Side-chain replacements in an antibody Fv against a DUF2442 protein

The surface covered by the antibody was an acidic stretch of strand and helix, bordered by small and nonpolar residues, on a DUF2442 domain-containing protein from Bacteroidota. All structures were predicted, and every binding outcome was computed from them rather than measured.

Target sequence: MSRLTASNVWFSENRIFMELSDGRIIGCPTQWFPRLDKAPIEQKNKWELIAGGTGVHWEDLDEDLSVEGMLTFRK

Starting Fv: VH: EVQLQQSGPELVKPGASVKVSCKASGYTSTRGPLYWVKQNHGESLEWIAYILFGNGSTFYNQKFQGKATVTLDKSSSTAFMHLNSLTSEDSAVYYCARFRKSGNFWGQGTLVTVSA VL: QAVVTQESALTTSPGETVTLTCRSSTGAITESNRVNWVQEKPDHLFSGLIGVTNIRVPGVPARFSGSLTGDKAVLTITGAQTEDEAIYFCALRHNGILVFGGGTKLTVL

Computed backbone of the complex, before any changes:
Amino acid sequence: MSRLTASNVWFSENRIFMELSDGRIIGCPTQWFPRLDKAPIEQKNKWELIAGGTGVHWEDLDEDLSVEGMLTFRK
Amino acid sequence: EVQLQQSGPELVKPGASVKVSCKASGYTSTRGPLYWVKQNHGESLEWIAYILFGNGSTFYNQKFQGKATVTLDKSSSTAFMHLNSLTSEDSAVYYCARFRKSGNFWGQGTLVTVSA
Amino acid sequence: QAVVTQESALTTSPGETVTLTCRSSTGAITESNRVNWVQEKPDHLFSGLIGVTNIRVPGVPARFSGSLTGDKAVLTITGAQTEDEAIYFCALRHNGILVFGGGTKLTVL
Repeated sequence: MSRLTASNVWFSENRIFMELSDGRIIGCPTQWFPRLDKAPIEQKNKWELIAGGTGVHWEDLDEDLSVEGMLTFRK
Repeated sequence: EVQLQQSGPELVKPGASVKVSCKASGYTSTRGPLYWVKQNHGESLEWIAYILFGNGSTFYNQKFQGKATVTLDKSSSTAFMHLNSLTSEDSAVYYCARFRKSGNFWGQGTLVTVSA
Repeated sequence: QAVVTQESALTTSPGETVTLTCRSSTGAITESNRVNWVQEKPDHLFSGLIGVTNIRVPGVPARFSGSLTGDKAVLTITGAQTEDEAIYFCALRHNGILVFGGGTKLTVL
């Protein structure tokens, strides 16, 4: 079974969005991720895929998010 | 800072398995990938795999697929590497390491000796 | 796939400036390769020296500096000291994948 991966990441209106390999787009409040929430947009846009696309990495922020985490986060 | 504490040395017979642990502590120690690295007898280094502390997602060097399995216990901030079907070629020092923009940080190493 | 090449050995003297180089078989080393530098002392004691390209790990002496020069990454030790005798590895990191150089054994006489 193929793991679900991200293909794109962007920010809009205090949310982080990920486009997934199955065509879904998911969005979460940026406030759930304080380092991203506090960062200037220029740094937030400098993301890269890791772990075969199951993770997203921000080198300048020392921050990582997982596709699984975005899908399963519970408040 | 980031601190990585590994389990002690292992002396095992061919065909056996070994499990090496790496406990991460310190500020932001549970963010980003944790790498496993093999130091061969000739002092060369090879990455084996990495695991994301956030969710346990893994990525393997193709050379080590089937040989190594990495896992994470999030509650203890401890990563594990399991090496199966050991041969003398697996005798090495194994490290966990963190690589960040600001630096790289290493565990003390775990010597694995495979001997009849 | 990528092969990362370093000098196998270099010899210097206390007070001298020595330059260690790191090259990639796939082309010029750039900022996107995120070159790191690591020091190994006896026995198997690894300590980070330089994060990406030129960022000194906290606590590392100022005599250690990293840079990109031409197609290669360079570690410079300005005013080498006897305790700098060690093996130095460069490591390229791109999209999570690490590739290490073969290491340079530095002797300080």

Heavy- and light-chain residues carry the prefixes H: and L: and are numbered sequentially along each chain, while target residues have no prefix. Each mutant was made from, and compared with, the best design so far, termed the baseline.

The first mutant combined H:glycine 32 to phenylalanine, H:proline 33 to lysine and H:serine 57 to valine. The glycine backbone had hydrogen-bonded to Asp64, while the proline grazed Asp64 and the serine Thr54. This mutant probably bound far less strongly. No reliable pose emerged, leaving the cause open.

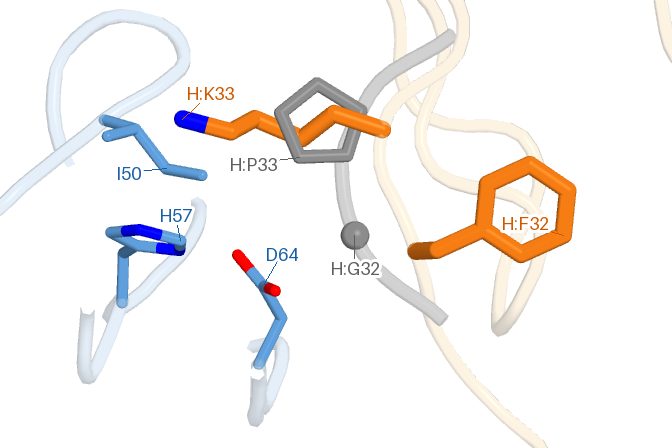
H:proline 33 to lysine and H:glycine 32 to phenylalanine, overlaid on the earlier pose near Ile50, His57 and Asp64, with old side chains gray, new ones orange and target residues blue. These views use one predicted model apiece and draw its polar contacts as dashes; the text counts only contacts that most of the models share.

The next joined H:serine 57 to asparagine, H:asparagine 104 to serine and L:arginine 34 to lysine. H:Ser57 had grazed Thr54, H:Asn104 had no stable contact, and L:Arg34 had paired with Glu48 and Glu59. The prediction was for better binding, and this became the baseline. The longer H:Asn57 hydrogen-bonded to Thr54, a possible source of the gain, while L:Lys34 kept the Glu48 salt bridge and rested against Glu59.

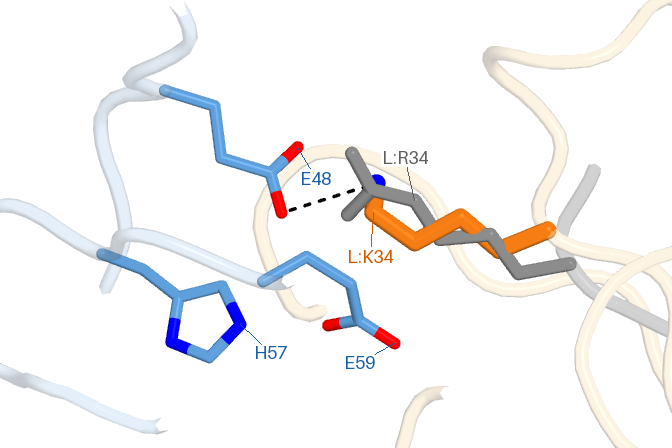
L:arginine 34 to lysine beside Glu48, His57 and Glu59.

Two reversions, H:asparagine 57 to serine and L:lysine 34 to arginine, accompanied L:asparagine 95 to aspartate. Besides the contacts just described, these touched L:Asn95's hydrogen bonds to Glu48 and the Leu49 backbone. Predicted binding went down. The Thr54 bond disappeared and L:Asp95 placed a negative charge near Glu48, either of which could have contributed.

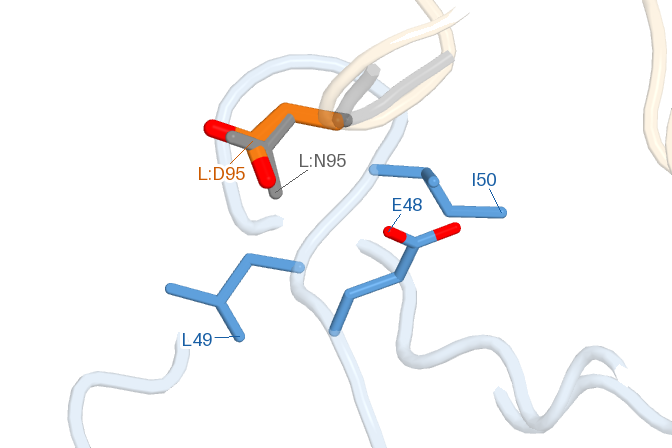
L:asparagine 95 to aspartate beside Glu48, Leu49 and Ile50.

H:tyrosine 50 to asparagine was paired with H:asparagine 55 to lysine. The tyrosine had lain against Ala51 and hydrogen-bonded to its backbone, whereas the asparagine only brushed Asp64, Leu65 and Ser66. The modelled interaction was undermined. H:Lys55 reached Ser66, but H:Asn50 made no lasting contact, apparently being too short to stand in for the ring.

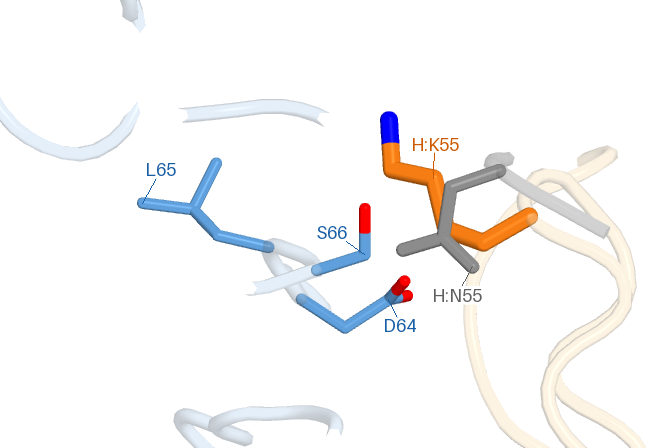
H:asparagine 55 to lysine beside Asp64, Leu65 and Ser66.

L:arginine 93 to tyrosine, made alone, changed a CDR-L3 residue that had formed a salt bridge with Glu59. The mutant was expected to fall short of the baseline. The tyrosine found no steady partner, the pose shifted, and heavy-chain contacts with Glu63 and Thr54 rearranged. The charge pair therefore seemed to help orient the whole Fv.

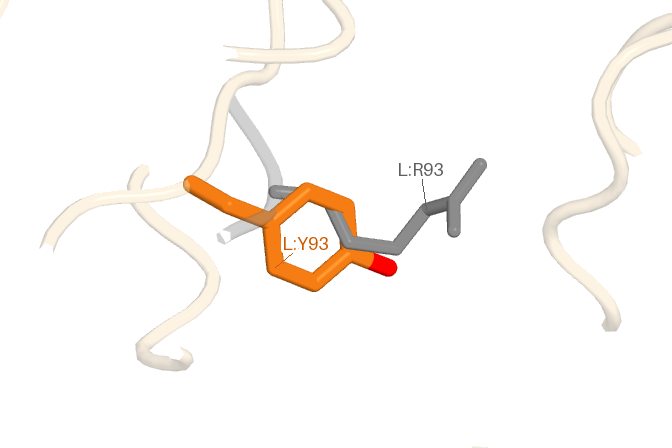
L:arginine 93 to tyrosine, with the old binder overlaid on the new pose and no target residue close enough to draw.

H:tyrosine 50 to leucine came with H:lysine 101 to glutamine. The tyrosine had held Ala51, and the CDR-H3 lysine had formed a salt bridge with Asp60 and a backbone hydrogen bond to Glu59. Together they were predicted to reduce affinity greatly. The complex could not be modelled with confidence, perhaps because a hydroxyl and a positive charge were removed at once.

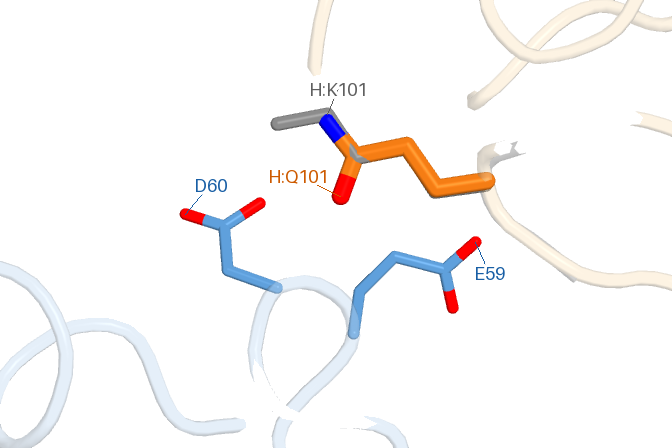
H:lysine 101 to glutamine, overlaid on the earlier pose near Glu59 and Asp60.

H:asparagine 55 to phenylalanine altered only the CDR-H2 residue that brushed Asp64, Leu65 and Ser66. This mutant probably bound far more strongly and became the baseline. The ring settled against Leu65 and Ser66, suggesting that it buried surface which the small polar amide had left poorly covered.

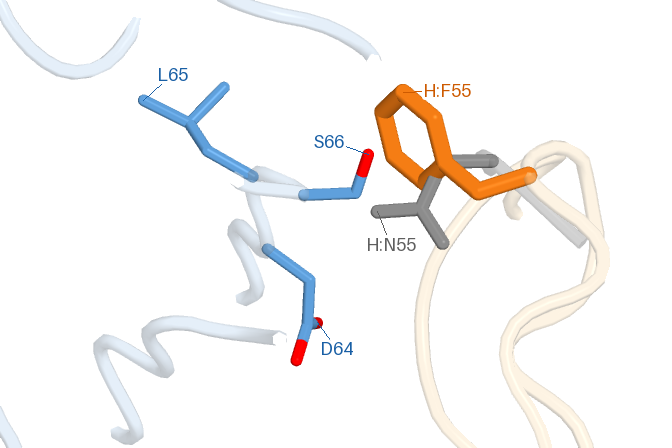
H:asparagine 55 to phenylalanine beside Asp64, Leu65 and Ser66.

H:proline 33 to leucine was combined with L:asparagine 95 to arginine. The proline had skimmed Ile50 and Asp64, and the asparagine had bonded to Glu48 and Leu49. The computed verdict was better, and both were carried forward. H:Leu33 packed against Ile50 and Asp64, plausibly filling a gap, while L:Arg95 kept only a backbone bond to Glu48. H:Arg31 switched its salt bridge from Glu63 to Asp62, and H:Asn57 released Thr54.

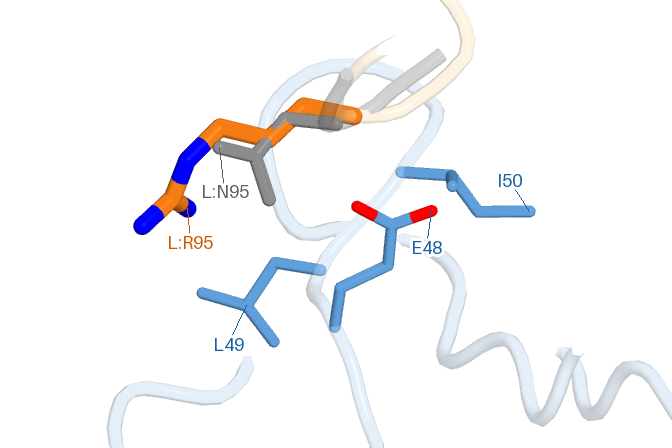
L:asparagine 95 to arginine beside Glu48, Leu49 and Ile50.

In CDR-H1, H:arginine 31 to glutamine was made with H:glycine 32 to aspartate. The arginine had paired with Asp62 despite lying against the like-charged Arg35, and the glycine had grazed Asp64. Predicted binding fell sharply. H:Gln31 contacted Glu63, Asp64 and Leu65, but the salt bridge was gone and H:Asp32 sat near Asp64. A more negative loop probably suited this acidic strand poorly.

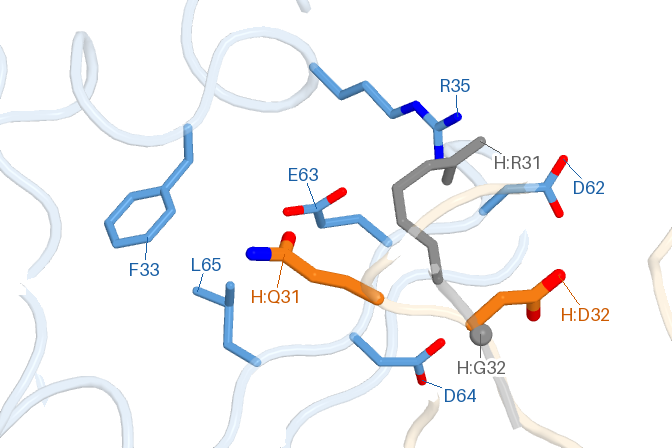
H:arginine 31 to glutamine and H:glycine 32 to aspartate near Arg35, Asp62, Glu63 and Asp64.

Another mutant carried H:threonine 28 to tyrosine, H:lysine 101 to leucine and L:arginine 95 to tyrosine. The threonine had no regular partner, the lysine engaged Glu59 and Asp60, and the arginine backbone bonded to Glu48. The modelled interaction was severely weakened. H:Tyr28 met Arg35, L:Tyr95 met Glu48 and H:Leu101 retained Glu59, but the added packing apparently could not offset the loss of positive charge and the Asp60 salt bridge.

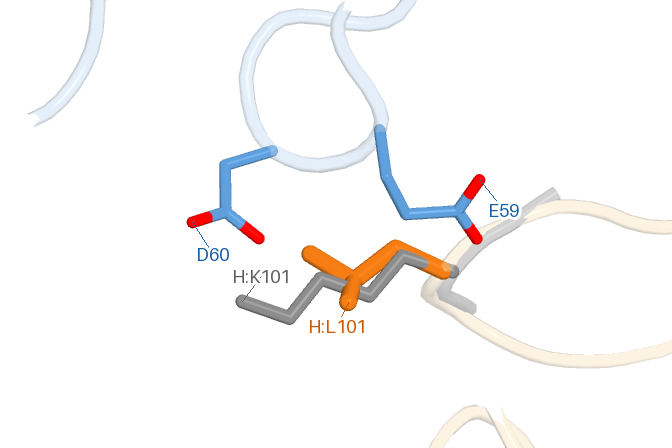
H:lysine 101 to leucine beside Glu59 and Asp60.

H:glycine 32 to leucine and H:phenylalanine 59 to leucine changed residues that had respectively grazed Asp64 and covered Ala51 and Gly52. This mutant was expected to trail the baseline. H:Leu32 made no stable contact, and H:Leu59 kept Ala51 but lost Gly52. A flat ring may have covered these small residues better, although losing the flexible glycine could also have mattered.

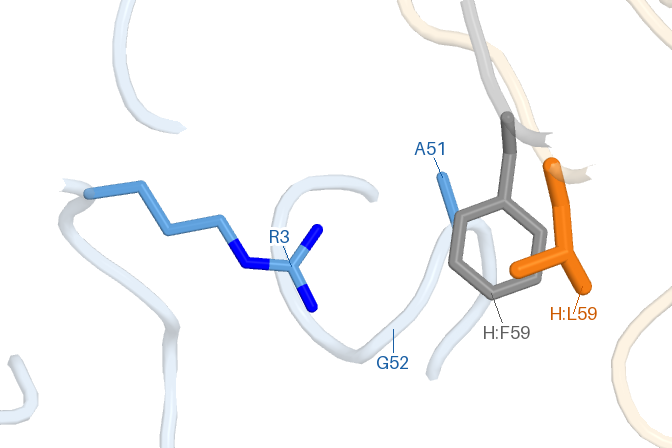
H:phenylalanine 59 to leucine near Arg3, Ala51 and Gly52.

H:phenylalanine 55 to asparagine reverted a ring that now rested on Leu65, Ser66 and Gly69. It was predicted to reduce affinity. The asparagine hydrogen-bonded to Ser66, while H:Asn57 lost its own bond to that serine, supporting the inference that nonpolar coverage mattered more at H:55 than a polar contact.

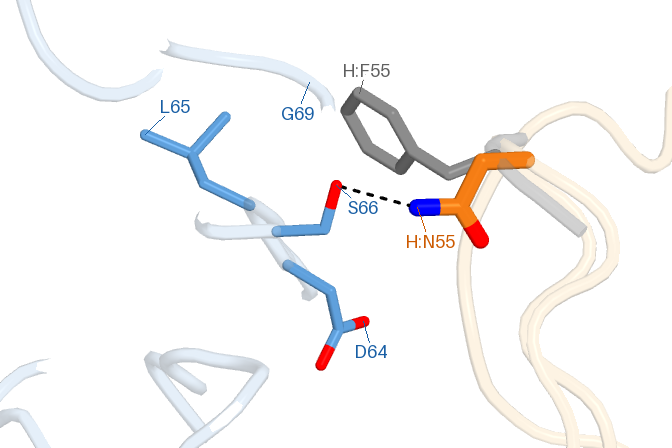
H:phenylalanine 55 to asparagine beside Asp64, Leu65, Ser66 and Gly69.

H:phenylalanine 55 to valine, H:phenylalanine 59 to leucine and H:lysine 101 to arginine were then combined. The rings had covered the Leu65 and Ala51 patches, and the lysine had engaged Glu59 and Asp60. The mutant probably bound much less strongly. H:Arg101 preserved the lysine's contacts, but H:Val55 packed only against Glu68 and H:Leu59 scarcely reached Ala51 and Gly52, pointing to the smaller side chains as the likelier cause.

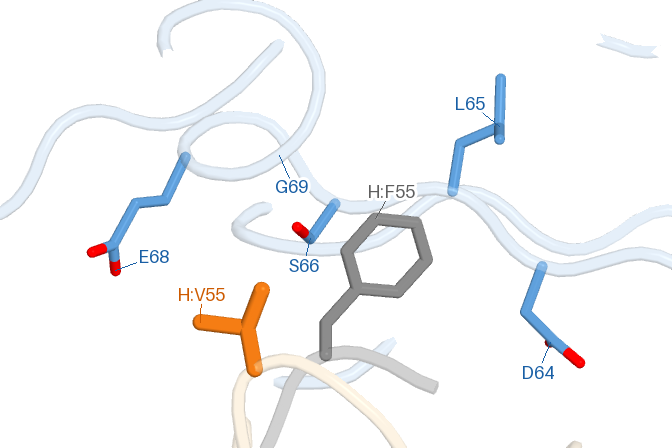
H:phenylalanine 55 to valine near Leu65, Ser66, Glu68 and Gly69.

H:arginine 31 to tyrosine and H:lysine 101 to threonine replaced the partners of Asp62 and Asp60, respectively. The computed result was worse. H:Tyr31 lay against Arg35 and Glu63, and H:Thr101 hydrogen-bonded to Glu59, but these neutral contacts seemed not to compensate for the missing salt bridges.

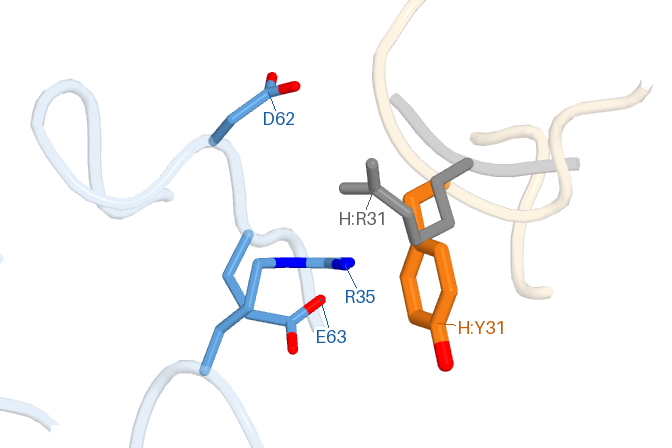
H:arginine 31 to tyrosine beside Arg35, Asp62 and Glu63.

H:arginine 31 to isoleucine was coupled with L:glycine 96 to arginine. The former had paired with Asp62, and the latter had just touched Ile50. Predicted binding declined. L:Arg96 contacted Ile50 and His57 and formed salt bridges with Asp62 and Asp64, yet H:Ile31 hardly reached Asp62, H:Leu33 lost Ile50 and H:Tyr50 lost Ala51. The bulky new arginine may have displaced useful neighbors.

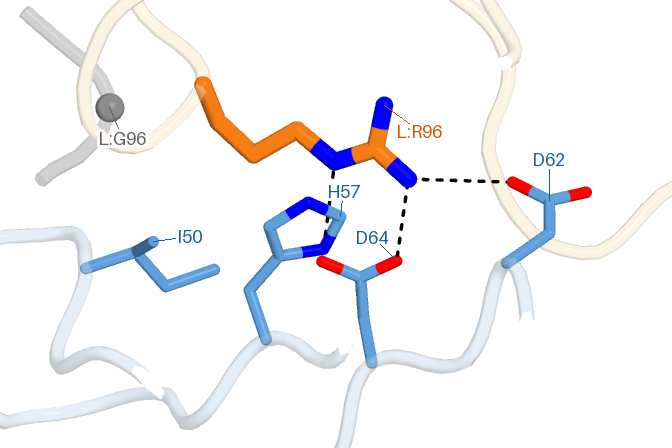
L:glycine 96 to arginine beside Ile50, His57, Asp62 and Asp64.

H:tyrosine 27 to isoleucine was made with H:leucine 52 to phenylalanine. The tyrosine had no persistent contact, and the leucine had rested on Ile50. The modelled interaction was strengthened, and both replacements were kept. H:Ile27 merely grazed Arg35, whereas H:Phe52 spread across Ile50, Ala51, Gly55, Asp64, Leu65 and Ser66, and H:Phe55 gained Met70. The new ring was the likelier contributor, though it was not tested alone.

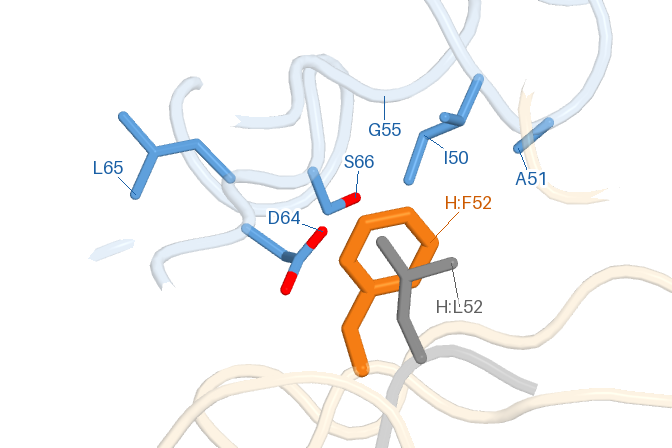
H:leucine 52 to phenylalanine among Ile50, Ala51, Gly55, Asp64, Leu65 and Ser66.

That mutant was the best overall, with a confidently modelled interface and far stronger predicted binding than the starting Fv. It had acquired H:Ile27, H:Leu33, H:Phe52, H:Phe55, H:Asn57, H:Ser104, L:Lys34 and L:Arg95.

Final Fv: VH: EVQLQQSGPELVKPGASVKVSCKASGITSTRGLLYWVKQNHGESLEWIAYIFFGFGNTFYNQKFQGKATVTLDKSSSTAFMHLNSLTSEDSAVYYCARFRKSGSFWGQGTLVTVSA VL: QAVVTQESALTTSPGETVTLTCRSSTGAITESNKVNWVQEKPDHLFSGLIGVTNIRVPGVPARFSGSLTGDKAVLTITGAQTEDEAIYFCALRHRGILVFGGGTKLTVL

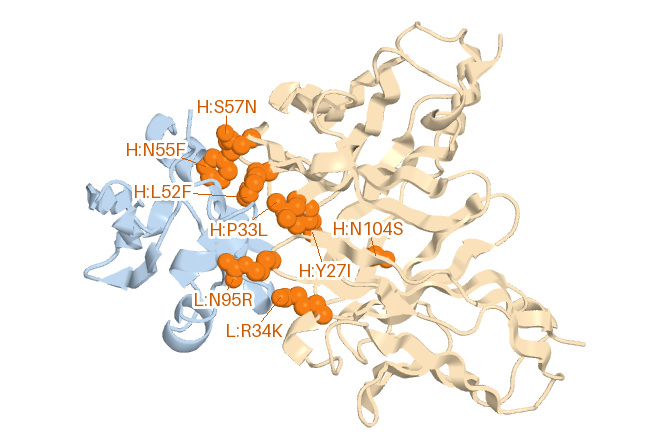
The final complex, with the target pale blue, the binder pale orange and side chains differing from the start as orange spheres.

The predictions favored an aromatic CDR-H2 supported by positive charges. H:Tyr50 and H:Phe59 covered Ala51, H:Phe52 and H:Leu33 covered Ile50 and Asp64, and H:Phe55 spanned Leu65, Ser66, Gly69, Met70 and Phe73, with the polar H:Asn57 bonding to Ser66. The acidic residues were matched by H:Arg31 and H:Arg100 at Asp62, H:Lys101 at Asp60, L:Lys34 at Glu48 and L:Arg93 at Glu59. Single replacements supported only H:Phe55 and L:Arg93 directly, and the other preferences were inferred from combinations and contacts. On that evidence, the predictions disfavored shrinking the rings, neutralizing the salt-bridging residues, placing carboxylates near Glu48 or Asp64, and enlarging H:Gly32 or L:Gly96.